# Nanobody variants against the restriction enzyme HgiEI

The target is the type II restriction enzyme HgiEI from Herpetosiphon aurantiacus.

Target sequence: MAINPITRNKIKDYLNSFIQQQLSVYRERSLREFQDVDSYLPSLSKDGDLKPFHASLIPASIMRLNRFERSLSTGLGSTFEECTRLIALDHHAVALRNYDIQAALDQAQWAAIDQLISIIDRGLKHQTPSLNQMLEQIQSIPLTGILETHIVRADLYIQRHDGSELFFEIKSPKPNKGQCLEVMQRLLRIYTIKQQSAVPVKAFYAMAYNPWGISRASYRSSNTKKYTDFSNAVVIGQEFWSLIGEPSTYTELLEIYHEVGLAKSAEITQKLLQ

Starting nanobody, numbered sequentially along the chain: QVQLVETGGGLVQPGGSLRLSCTASGFRFSRYSMNWVRQAPGKGLEWLSGMSSSGGTTSYADSVKGRFTISRDNAKNTLYLQMNSLQPDDTAVYFCAKYKPQELYGSLDAFDYWGQGTQVTVSS

All structures and effects on binding described here are computed predictions, not laboratory measurements.

## CDR2 and CDR1

Trial 1 pairs M51I with T57S in CDR2, and predicted binding is improved over the start. Residue 51 only grazes target S197 and A198, whether methionine or isoleucine. Binder T57 rests against A198, and serine, a methyl group smaller, keeps only a light touch. These contacts do not explain the gain, and neither mutation can be credited alone. Both are carried forward.

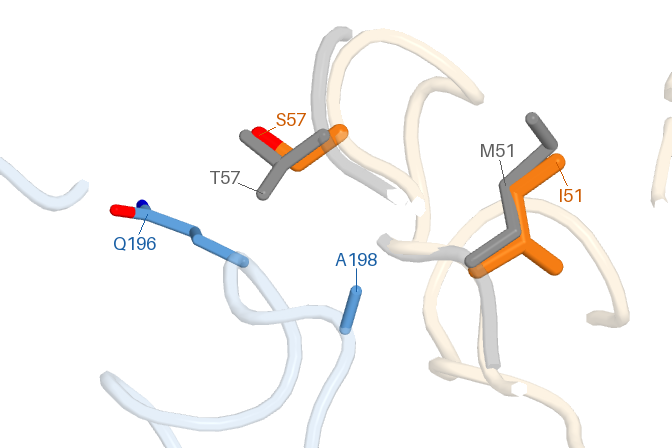
T57S and M51I near target Q196 and A198, with old side chains in gray, new ones in orange and target residues in blue. The close-ups each come from a single predicted structure, whose polar contacts are dashed; the text counts only contacts that most of the models share.

Trial 2, R28D in CDR1, is computed to be strongly unfavorable against the best design so far. The arginine lies against target S140 and hydrogen bonds to its backbone, while the aspartate variant cannot be placed reliably on the target. A negative charge may be unwelcome near target E136. R28 stays.

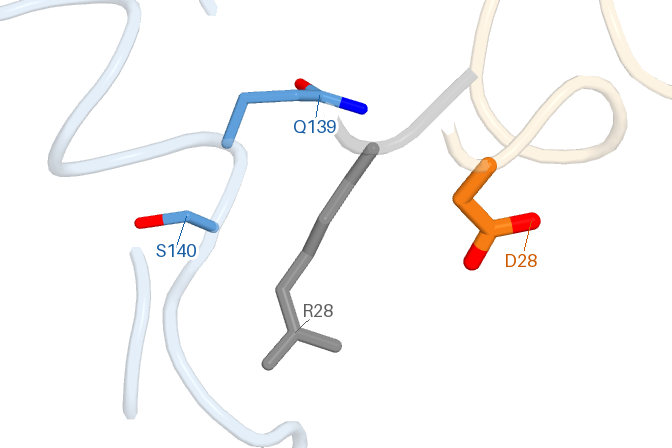
R28D with target Q139 and S140.

In trial 3, the CDR1 mutation R31L is predicted to be highly damaging. Binder R31 hydrogen bonds to the backbone of target Q139 and I141 and leans on Q139 and L143. Leucine yields no dependable model of the complex, plausibly because its hydrocarbon side chain cannot supply those bonds. The arginine is retained.

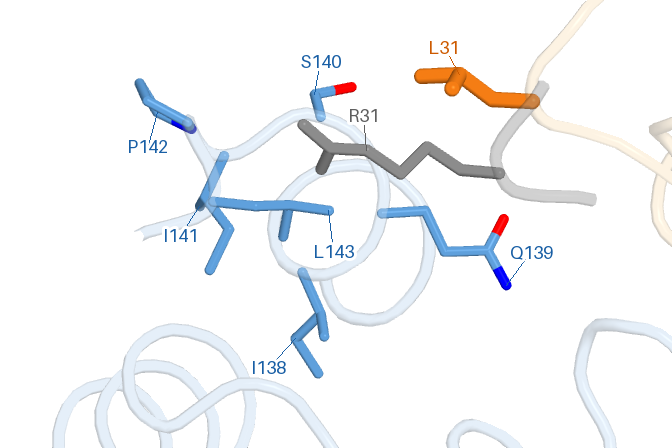
R31L beside the target stretch from I138 to L143.

Trial 4 combines the reversion I51M with S53Q in CDR2 and comes out far behind in the prediction. Binder S53 sits close enough to target Q195 for their backbones to hydrogen bond, whereas I51 makes only marginal contact. The variant has no well-defined binding mode. Since the start accommodates M51, crowding by the longer glutamine is the likelier cause, though the trial does not isolate it. Neither mutation is kept.

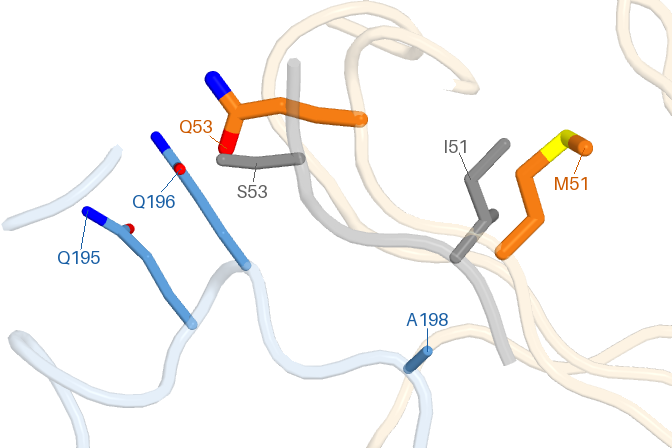
S53Q and I51M with target Q195, Q196 and A198.

Trial 5 makes R28T in CDR1, which is predicted to be beneficial. The arginine's contact with target S140 gives way to hydrogen bonds from the threonine's backbone and side chain to target E136. Binder Y32 also settles against E136 and hydrogen bonds to it, while binder K98 loses its salt bridge to that glutamate. A short, neutral hydrogen bond donor appears to suit this acidic spot better than a long arginine, and aspartate would probably be repelled. T28 joins the best design so far.

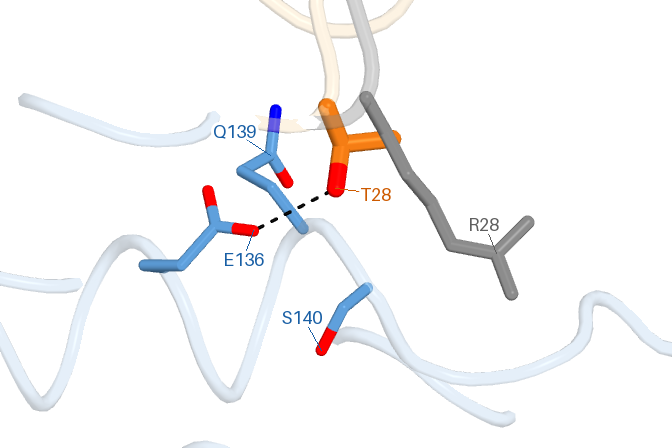
R28T with target E136, Q139 and S140.

With G50K at the start of CDR2, trial 6 sharply reduces predicted binding. The glycine just brushes target A198, and the lysine variant has no trustworthy placement. There may be too little room here for a long, charged side chain, so G50 remains.

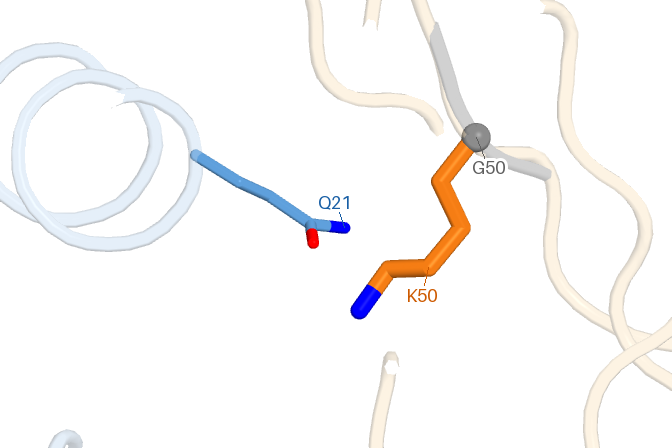
G50K with target Q21, the old binder superimposed on the new pose.

Trial 7 tests Y32K in CDR1, and the mutation is predicted to be severely deleterious. The tyrosine lies against target L135, E136 and Q139 and hydrogen bonds to E136. Lysine could in principle pair with that glutamate, but no convincing complex emerges. The broad ring probably fits this helix in a way that a flexible charged chain cannot. Y32 is kept.

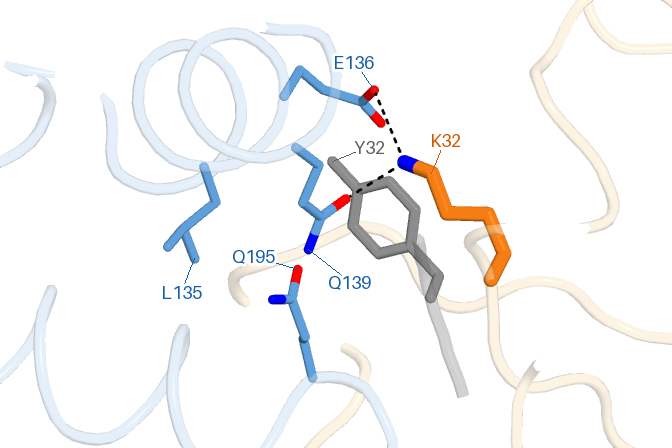
Y32K with target L135, E136, Q139 and Q195.

R31H, in trial 8, is computed to be very unfavorable. The arginine's contacts with target Q139, I141 and L143 have no reliably modelled replacement. Histidine can donate hydrogen bonds, unlike leucine, but is much shorter than arginine and usually uncharged. Together, the two substitutions suggest that this position needs the reach and guanidinium group of R31, which stays.

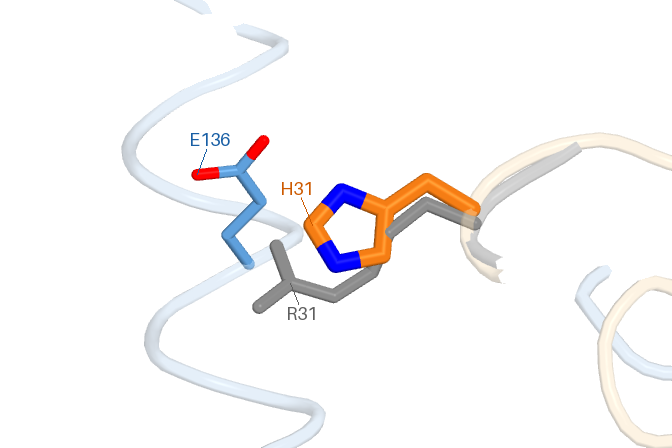
R31H with target E136, the old binder overlaid on the new pose.

Trial 9 introduces F27E in CDR1 and falls far behind in the prediction. The phenylalanine has only glancing contact with target E136, too little to explain why the variant's docking becomes uncertain. This residue often supports CDR1 from within a nanobody, so glutamate may unsettle the loop as well as bring a like charge near E136. The mutation is dropped.

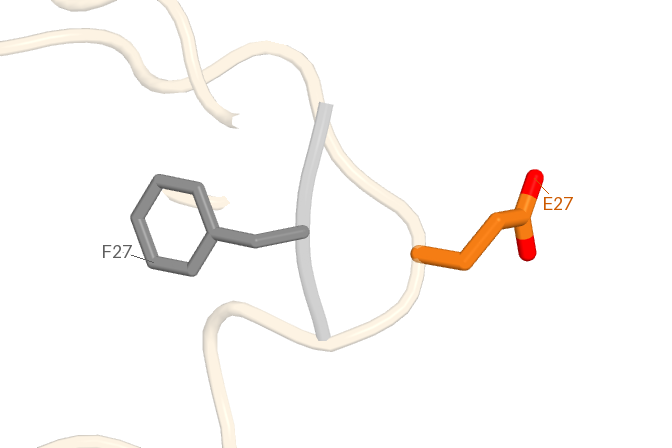
F27E, with the old binder aligned to the new pose and no target residue near enough to draw.

## CDR3 and the hydrophobic patch around target F204

Trial 10, Q102F in CDR3, is predicted to be advantageous. The glutamine scarcely reaches target N232, whereas phenylalanine nestles among target L166, K202, F204 and L243. Binder F111 also gains contact with target L131, Y191 and N232. The benefit likely comes from burying an aromatic ring in a mostly nonpolar patch, along with a shift in how the loop sits. F102 is carried forward.

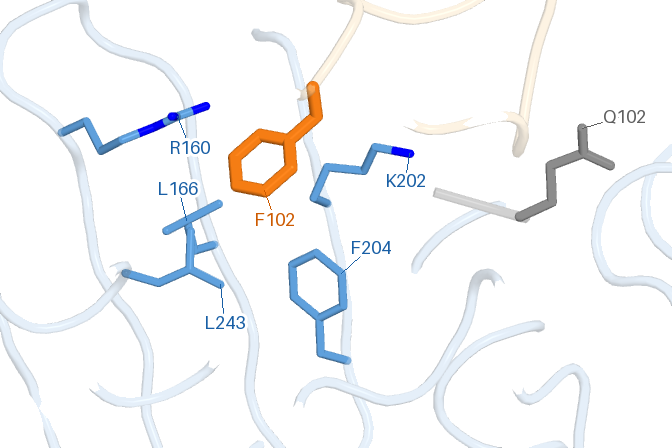
Q102F with target R160, L166, K202, F204 and L243, the old binder superimposed on the new pose.

## Around the target loop from S197 to P200

In trial 11, N35D at the end of CDR1 greatly reduces predicted binding relative to the best design so far. The asparagine only skims target P200, and aspartate leaves the complex poorly defined. The side chains are almost the same size, which points to the added charge or the lost amide donor, perhaps acting within the nanobody. N35 is retained.

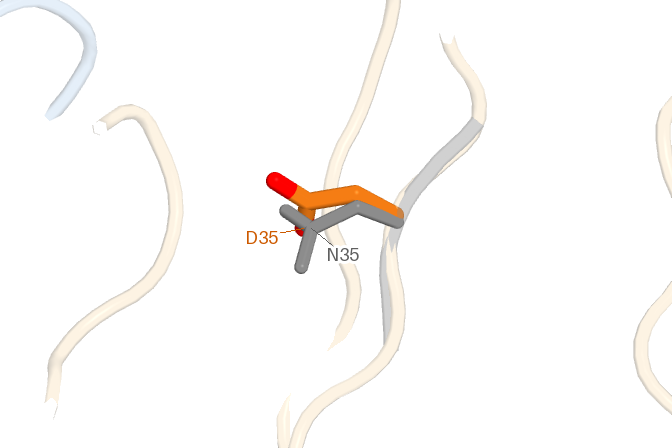
N35D, with the old binder overlaid on the new pose and no target residue within drawing range.

Trial 12 places S52H in CDR2 and is computed to be strongly unfavorable. The serine fits against target S197, while the histidine variant finds no credible position. An imidazole ring is probably too bulky where CDR2 runs so close to the target. S52 stays.

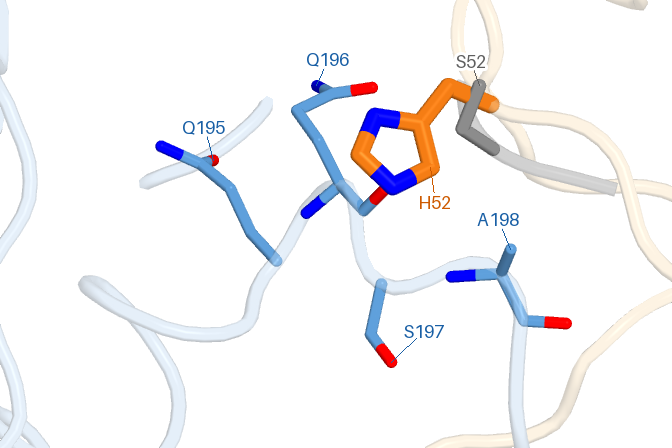
S52H with target Q195, Q196, S197 and A198.

## The base of CDR3

K98L, in trial 13, is predicted to be very damaging. In the best design so far, K98 no longer pairs with target E136 and only lightly touches target N132, yet the leucine variant cannot be docked with confidence. Direct contacts do not account for this, although the lysine might help shape CDR3. It remains in place.

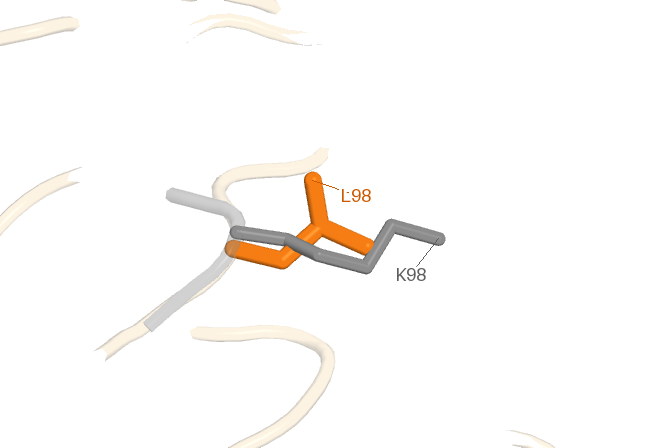
K98L, with the old binder aligned to the new pose and no target residue close enough to show.

Trial 14 combines F111M and Y113Q, and the pair comes out far behind in the prediction. Binder F111 sits against target L131, N132, Y191 and N232, and binder Y113 rests on N132. No reliable interface is modelled for the variant. Exchanging rigid rings for flexible chains may loosen this packing, but the effects of the two mutations cannot be separated. Both are discarded.

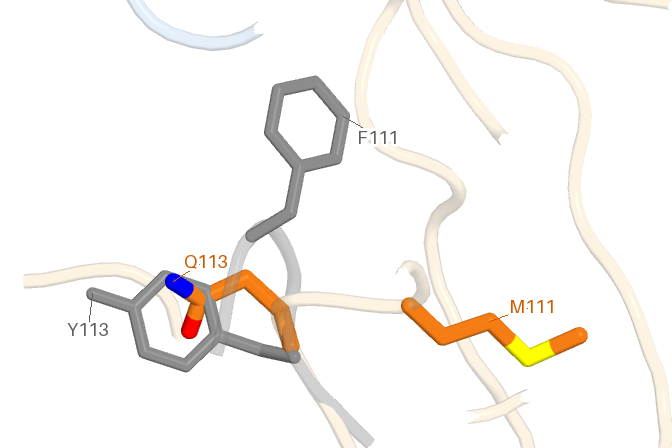
F111M and Y113Q, with the old binder superimposed on the new pose and no target residue near enough to draw.

## The whole interface

The best design overall comes from trial 10 and carries R28T, M51I, T57S and Q102F. Its predicted binding is greatly improved over the start, and its interface is modelled with confidence.

Final sequence: QVQLVETGGGLVQPGGSLRLSCTASGFTFSRYSMNWVRQAPGKGLEWLSGISSSGGSTSYADSVKGRFTISRDNAKNTLYLQMNSLQPDDTAVYFCAKYKPFELYGSLDAFDYWGQGTQVTVSS

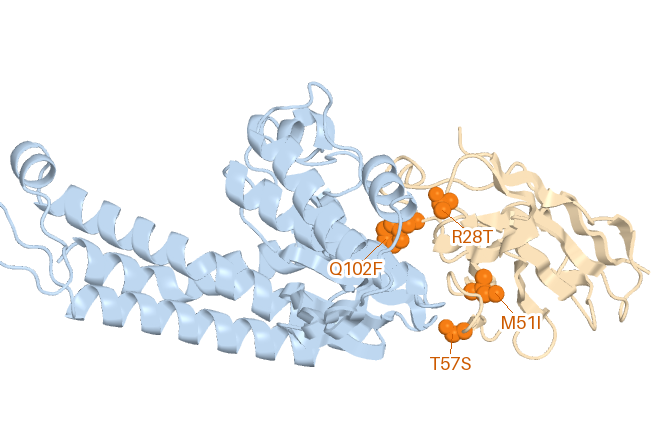
The final complex, with the target in pale blue, the binder in pale orange and side chains that differ from the start as orange spheres.

In CDR1, the predictions favor hydrogen bonding to the target stretch from E136 to I141. That calls for a small hydroxyl side chain at binder position 28, arginine at 31 and tyrosine at 32. Along target Q195 to A198, they favor a close fit, which binder S33, S52, S53 and S59 provide.

In CDR3, they favor aromatic rings, with F102 in the patch around target F204 and F111 against target L131 and Y191. The final model also has salt bridges from binder K100 to target D162 and from binder D109 to target K202, though no trial tests them.

The predictions argue against bulk at binder positions 50 and 52, and probably 53, against acidic residues at 27, 28 and 35, and against removing the rings at 111 and 113 together. They also favor keeping F27, N35, G50 and K98, since a residue that hardly touches the target is not necessarily free to change.